Designing an antibody Fv against a Bacillales DUF2642 protein

The target is a DUF2642 domain-containing protein from Bacillales, possibly just one domain of it.

Target sequence: MISDEQLNEYRISGEKIRVVRDGLESNDIKGIVLAWDETQVMIRRPNRRVVKLDRNYIFQPFTEPRADVLS

Starting Fv: VH: QVQLVQSGAEVKKPGSSVKVSCKASGGNFKQSIFSWVRQAPGQGLEYLGYIDPDDGDARYNQKFKGRVTITADKSTSTAYMELSSLRSEDTAVYYCARRVYGSYDGEALAYWGQGTMVTVSS VL: DVVMTQSPLSLPVTLGQPASISCRSSQSLLFDKIINFLYWFQQRPGQSPRRLIYKASNRDSGVPDRFSGSGSGTDFTLKISRVEAEDVGVYYCMQDLEFPDTFGQGTKLEIK

Backbone model:
């Protein structure tokens, strides 16, 4: 599970994040980190919609290679 | 350093289309959101829409209902805005504006092009 | 769409004096009790807009510290502590909480 420190770095930098939810790249969510709690992370997509995502997903910089997910 | 250079002024007849280009330099083109904003002479600013050039995701202000198309060409680092079925009310300066992800300044319209005057006259 | 209303629309100011521009939104721009999606832009005569303030109160790099933004929710203010000749232009507030982004009408600042 991603740490508060890492999430705060993403929130401050405003960098584009890829959220890997499962083995299908088409199910990824992309956007910036706005806020989070113990179980969820709020991502703002380019279309201004905010989605709440399970904090146990993989949150990584968009520029990094997509992480492998064993599901 | 981030720069946006737009194509030159256009004079168009009603009913035609115009396509304005916005060439970007500096920053990562794929890590950017490109927006288009217009300003009629003596008037305020009006948002048209955006594109994410990484996956081609685009959204348009519904006030333009199908007349606006925004595209991007990653190979030339250029964003485009096309406005069809032109009317005299479309006479305006058209600006591209850019957000570059990973900029600590946050999001929303951080960098602007010089503007492109589009004049629609009969 | 979110309606942004600026006041005043015309602002003549004596050099060296303070200036204050108000912006009101038709709905709250405060997200999650901490983030206001409100921005201020300056457009000098004949130039493109330039962002001055992001997220209500954060000054962009290179913007003089005489510019400050304040407010939250629906009411926001841009202040210039001491107006200089280079500050002539039109100032716009903008929100990007709800698509599409919307701007205020603009406040034209002039030196009297």

The site combines a helix and loop (I12 to K16), hydrophobic strand residues (I32, L34, A35, M42, V50), basic side chains (K30, R44, R48), and loop residues P46, N47, F62 and T63. Binder residues always carry VH or VL here, and the rest are the target's. Numbering is sequential along each chain, not by an antibody scheme. All structures and outcomes are computed rather than measured.

1. The first round tries VH Q31→F + VL D101→L on the starting design, where the glutamine rests against T63 and the aspartate forms a salt bridge with R48. Bottom line: poorer predicted binding. No reliable pose emerges, so the new contacts are unknown. Leaving R48 without its acidic partner is a plausible cost.

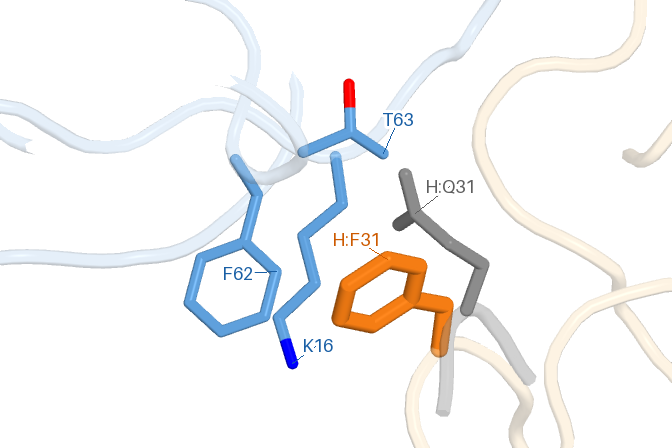
VH Q31→F near K16, F62 and T63, with the old side chain gray, the new one orange and target residues blue. In every panel, a dashed line is a polar contact in that particular model; the text counts only contacts that most of the models share.

2. VH Y104→P + VL L97→F replaces a tyrosine lying against I12 and a leucine whose backbone hydrogen-bonds to R44. The pair is predicted to make the Fv a stronger binder, and this becomes the current lead. Proline only grazes I12 and S13, while phenylalanine keeps the backbone bond. The contacts don't explain the gain, though proline may helpfully stiffen CDR-H3.

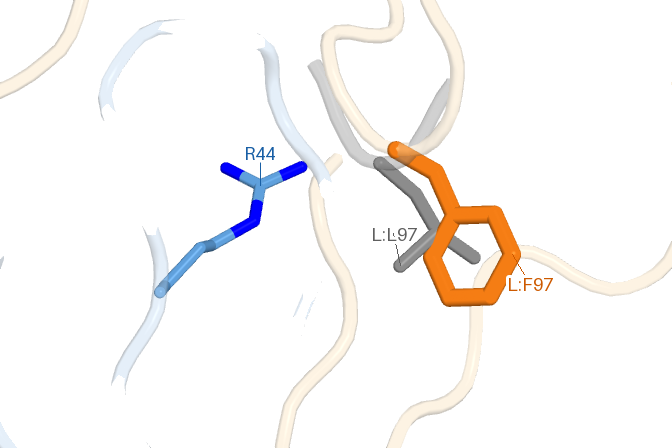
VL L97→F beside target R44.

3. VH P104→R + VL F31→Y changes that proline and a ring nestled against L34, M42 and V50. Modelled binding afterwards: reduced, so the lead stays. Arginine adds no firm contact, tyrosine loses L34, and VL F99 comes off R48. A hydroxyl may be unwelcome on this greasy patch.

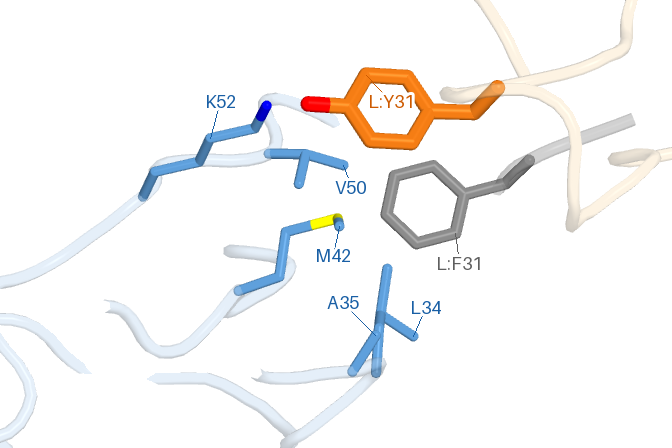
VL F31→Y among target L34, A35, M42, V50 and K52.

4. In VH R99→D + VL F99→W, the outgoing arginine skims I32 and the phenylalanine leans on R48. Of lead and variant, the better predicted binder is the lead. Aspartate hardly reaches R48, and tryptophan only brushes N47 and R48, perhaps because it is too bulky to settle there.

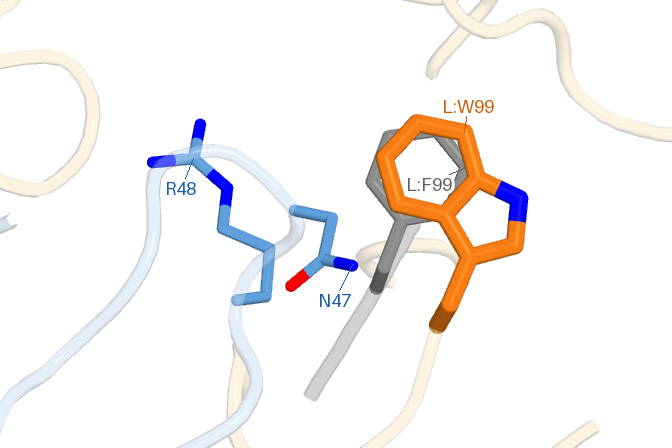
VL F99→W next to target N47 and R48.

5. VH Y50→S + VH P104→L alters a tyrosine that covers P46 and N47 and hydrogen-bonds to the N47 backbone, plus the proline near I12 and S13. The variant is expected to bind worse and is dropped. Leucine gains I12, but serine holds no lasting contact and VL D96 stops resting against R48. Serine is probably too short to stand in for the ring.

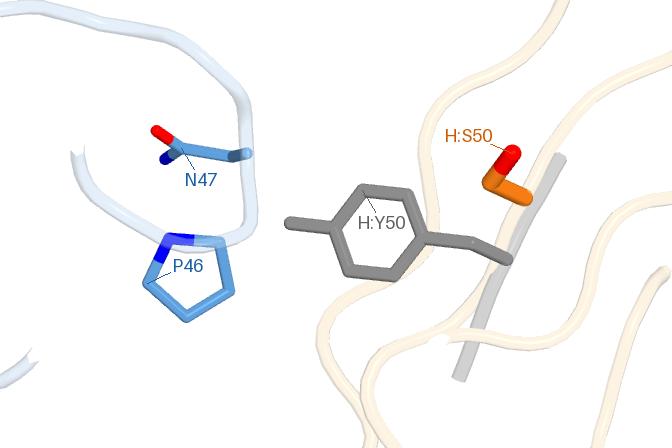
VH Y50→S by target P46 and N47.

6. VL D32→E + VL F99→L swaps an aspartate just brushing A35 and the phenylalanine on R48. Bottom line: improved predicted binding, and both swaps carry forward. Glutamate reaches M42 and leucine fits against both N47 and R48, although VH R59 loses its hydrogen bond to the N47 backbone. Glutamate's extra reach, leucine's compact shape or both may be responsible.

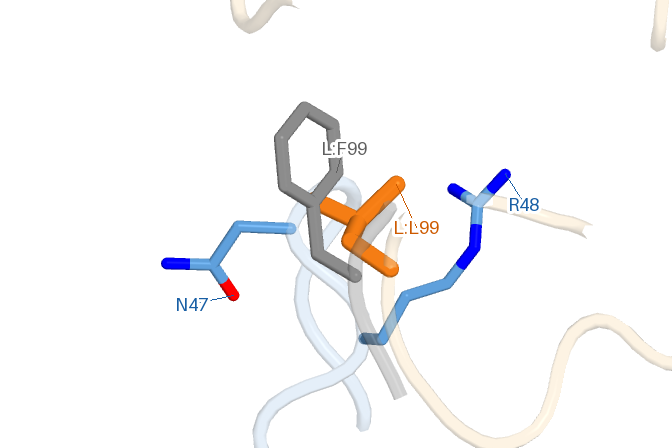
VL F99→L next to target N47 and R48.

7. VH Y50→N + VH R99→K revisits the tyrosine on P46 and N47 and the arginine skimming I32. These swaps render the Fv a far weaker predicted binder, and neither is kept. Asparagine hydrogen-bonds to N47 but misses P46, and lysine has no stable contact. VH D52 and VH R59 pick up P46 and N47 respectively, yet VH Y47 and VL D96 lose contacts with R48, and VL F97 loses its bond to R44. The tyrosine may help seat this whole stretch.

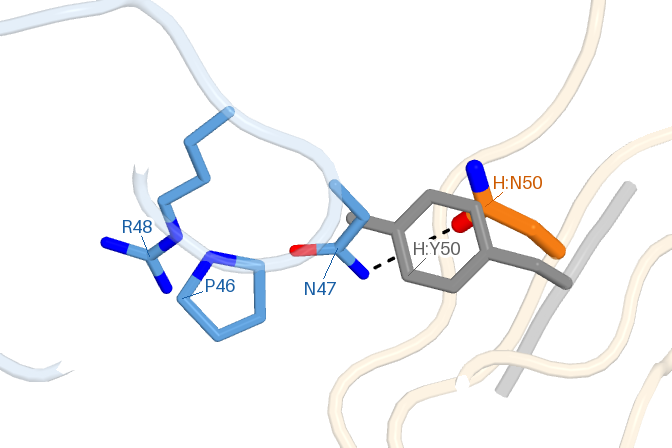
VH Y50→N with target P46, N47 and R48.

8. VH Y101→F + VL F97→M involves a tyrosine lying across E15, K16 and I32, and the residue whose backbone bonds to R44. Computed binding afterwards: reduced, leaving the lead in place. Both new residues keep those contacts, so the cause is unclear. Either the missing hydroxyl or the missing VL ring could matter.

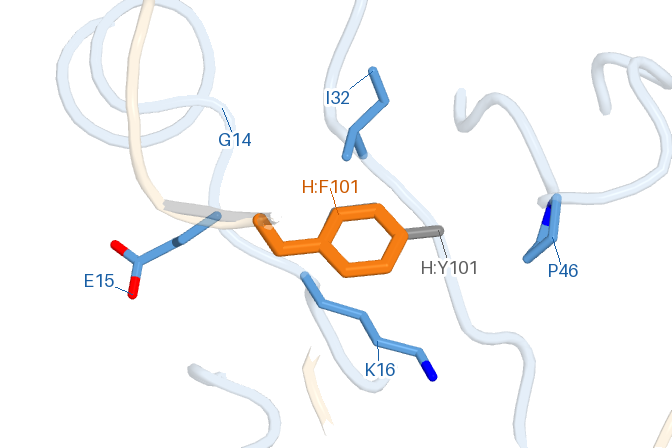
VH Y101→F near target E15, K16 and I32.

9. VH Y101→S + VL I35→F changes the same tyrosine and an isoleucine touching L34. Of the two designs, the current lead is predicted to bind far better. Phenylalanine covers L34 and A35, but serine merely grazes S13 and E15. VH D54 loses a salt bridge to K16, and the G14 backbone bonds to VH R99 instead of VH G102. Removing the tyrosine ring probably unsettles CDR-H3.

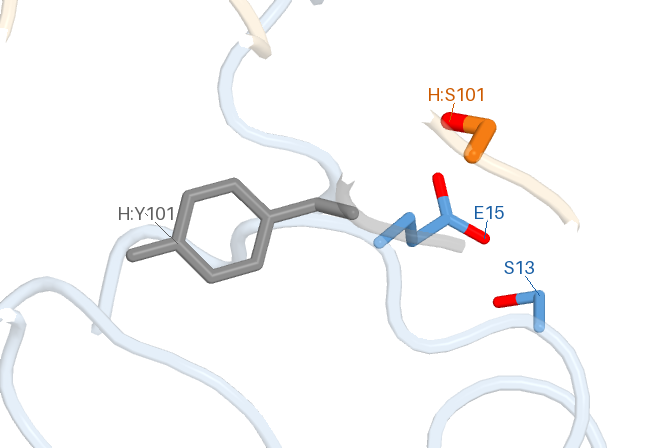
VH Y101→S near target S13 and E15, with the old binder laid onto the new pose.

10. In VH G102→L + VL I34→T, the glycine pairs backbone to backbone with G14, and the isoleucine lightly touches L34 and A35. The variant is expected to bind far worse and is discarded. Neither new residue holds a steady contact. Glycine may allow a close backbone approach that a side chain obstructs.

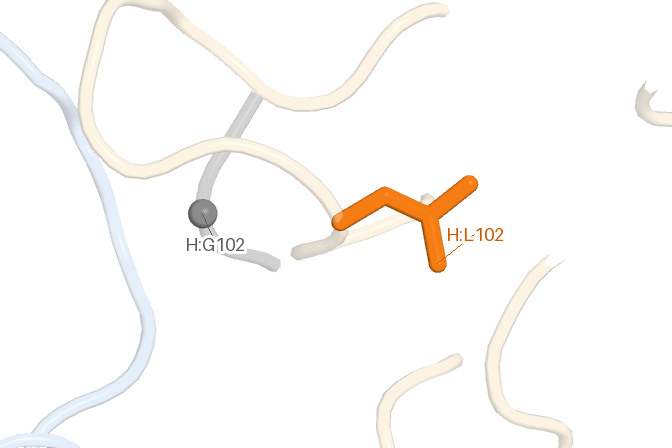
VH G102→L, with the old binder laid onto the new pose and no target residue close enough to draw.

11. VH A108→P + VL L29→V changes two residues with no persistent target contact. Bottom line: better predicted binding, making this the current lead. Neither newcomer engages the target, while VH Q31 leaves T63, VH D52 loses its K16 salt bridge and VH Y101 comes off E15. The contacts don't account for the gain, and an effect on loop shape is only a guess.

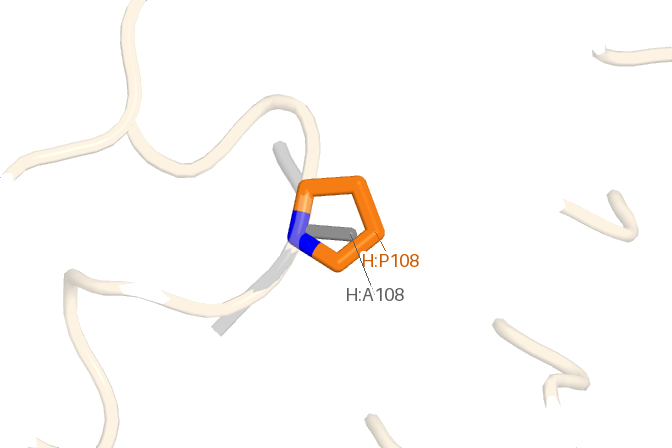
VH A108→P, with no target residue close enough to draw.

12. VH Y101→D + VL D101→E replaces the ring on K16 and I32 and lengthens the acid paired with R48. This leaves the Fv a far weaker binder in the prediction, so the lead stands. There is no dependable pose to inspect, but a short, charged aspartate would likely be a poor cover for hydrophobic I32.

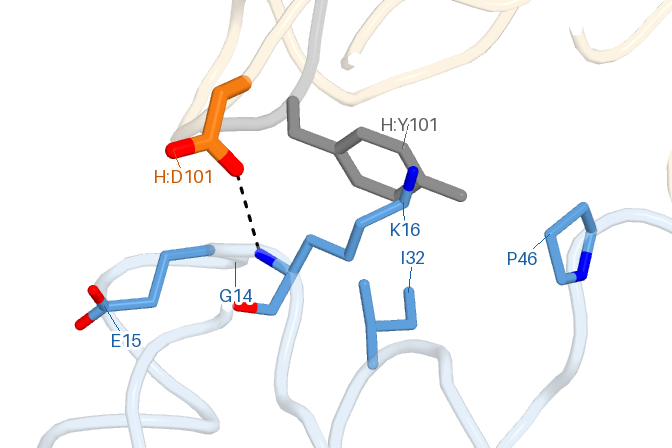
VH Y101→D near target E15, K16 and I32.

13. VH R59→N + VL L99→S shortens an arginine resting on N47 and the leucine against N47 and R48. Predicted binding afterwards: reduced, and the lead is unchanged. Both replacements make only glancing contact. New salt bridges from VH D52 to K16 and VL D96 to R48 apparently cannot offset the lost packing.

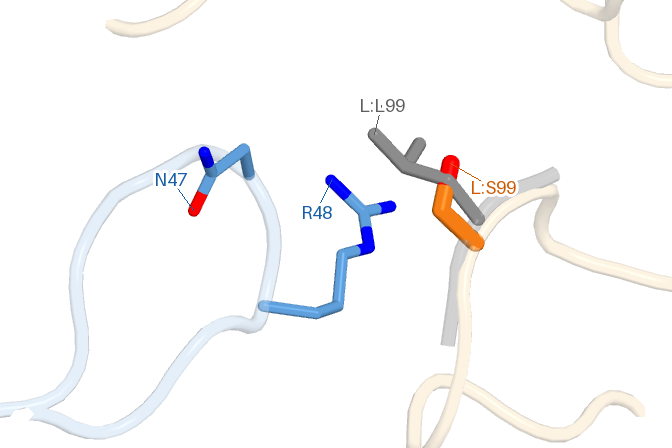
VL L99→S next to target N47 and R48.

14. In VH D54→W + VH S103→T, the aspartate bridges to K16 and K30 and touches F62, while the serine pairs backbones with S13. Between lead and variant, the better modelled binder is the lead. Tryptophan keeps F62 but forfeits both salt bridges, and threonine loses the backbone bond. VH K30 and VH Q31 gain hydrogen bonds to K16, seemingly too little compensation.

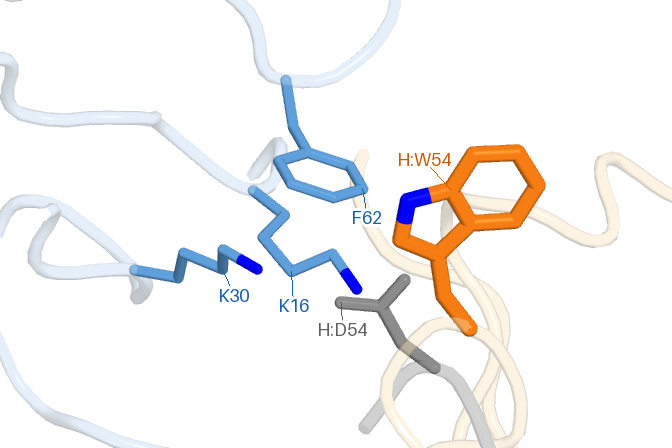
VH D54→W among target K16, K30 and F62.

15. VH Y50→S + VH Y101→M replaces two tyrosines, one on P46 and N47, the other on K16 and I32. The variant is expected to bind far worse and is set aside. Serine manages just a hydrogen bond to N47, and methionine lies against E15. VL F31 also loses L34, and VL F97 its bond to R44, suggesting that one or both rings help position the whole Fv.

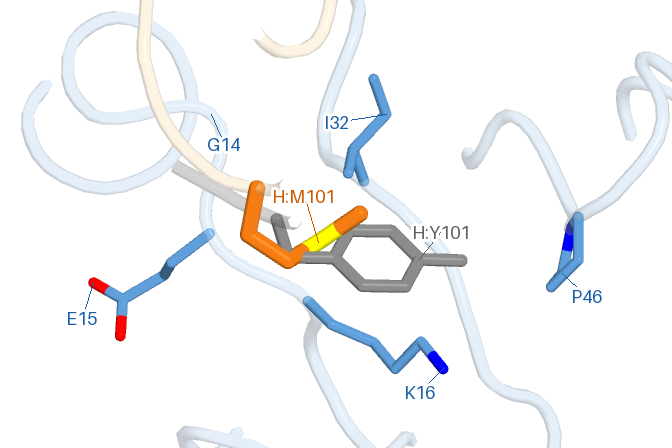
VH Y101→M near target E15, K16 and I32.

16. VL F31→Y + VL L99→F changes the ring on L34, M42 and V50 and the leucine on N47 and R48. Bottom line: poorer predicted binding, so neither swap stays. Both the tyrosine and VL E32 lose M42, and phenylalanine holds only R48, though VH R59 regains its bond to the N47 backbone. Thinner coverage of M42 and N47 is a likely cause.

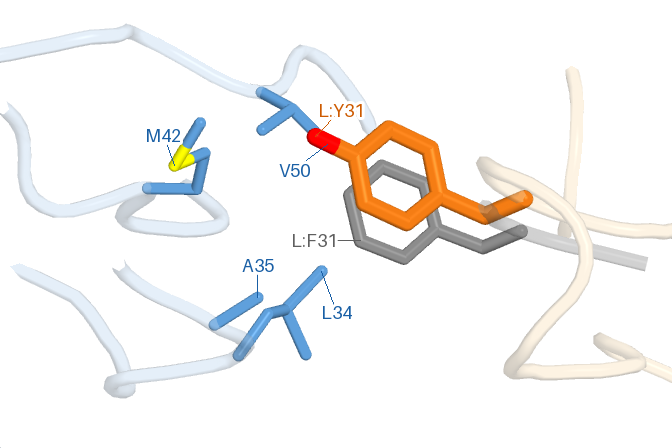
VL F31→Y among target L34, A35, M42 and V50.

17. VH Y101→A + VH G102→Y moves the tyrosine on K16 and I32 one place along, replacing the glycine bonded to G14. The pair is predicted to weaken binding greatly, and the lead holds. Alanine touches E15, while the new tyrosine contacts and hydrogen-bonds to S13 and E15. VH K30 and VH Q31 pick up K16, but the I32 packing, the G14 bond and the bond from VH S103 to S13 disappear. The ring's exact location seems to matter.

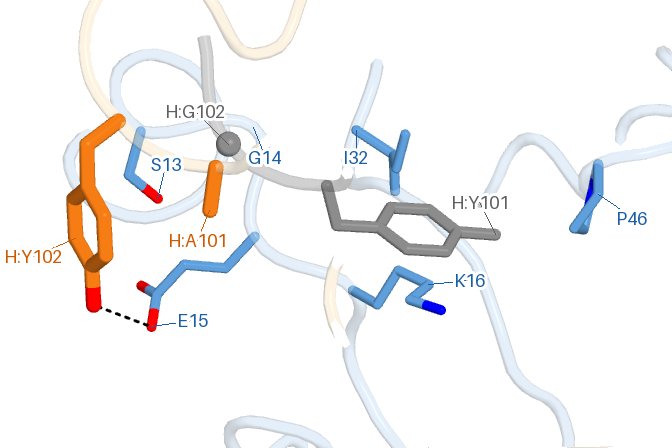
VH Y101→A + VH G102→Y with target S13, G14, E15, K16 and I32.

The best design overall is the lead from round 11, predicted to bind far better than the start and with a confidently modelled interface. It carries VH Y104→P + VH A108→P + VL L29→V + VL D32→E + VL L97→F + VL F99→L.

Final Fv: VH: QVQLVQSGAEVKKPGSSVKVSCKASGGNFKQSIFSWVRQAPGQGLEYLGYIDPDDGDARYNQKFKGRVTITADKSTSTAYMELSSLRSEDTAVYYCARRVYGSPDGEPLAYWGQGTMVTVSS VL: DVVMTQSPLSLPVTLGQPASISCRSSQSVLFEKIINFLYWFQQRPGQSPRRLIYKASNRDSGVPDRFSGSGSGTDFTLKISRVEAEDVGVYYCMQDFELPDTFGQGTKLEIK

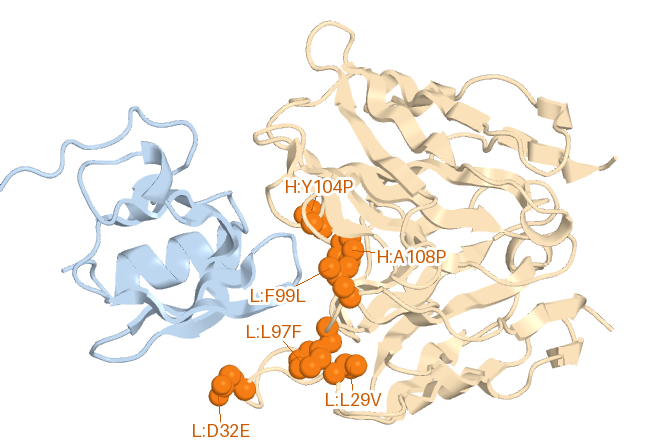
The final complex, target pale blue and binder pale orange, with side chains that differ from the start as orange spheres.

So what does this target want? Every swap came paired, so preferences at single positions are inferences. The predictions favor tyrosine at VH 50 over P46 and N47, and at VH 101 over K16 and I32, followed by VH G102 and VH S103 pairing with the target backbone. They favor phenylalanine at VL 31 on the hydrophobic patch, with glutamate beside it at VL 32, and a mid-sized leucine at VL 99 against N47 and R48.

The favored designs also keep acids facing the basic residues: VH D54 for K16 and K30, VL D96 for R44 and VL D101 for R48. Prolines at VH 104 and VH 108, valine at VL 29 and phenylalanine at VL 97 accompany predicted gains, possibly through loop shape. The predictions argue against replacing either central tyrosine, adding bulk at VH 102, putting a hydroxyl on VL F31, making VL 99 aromatic or tiny, and trading salt-bridging acids for hydrophobic side chains.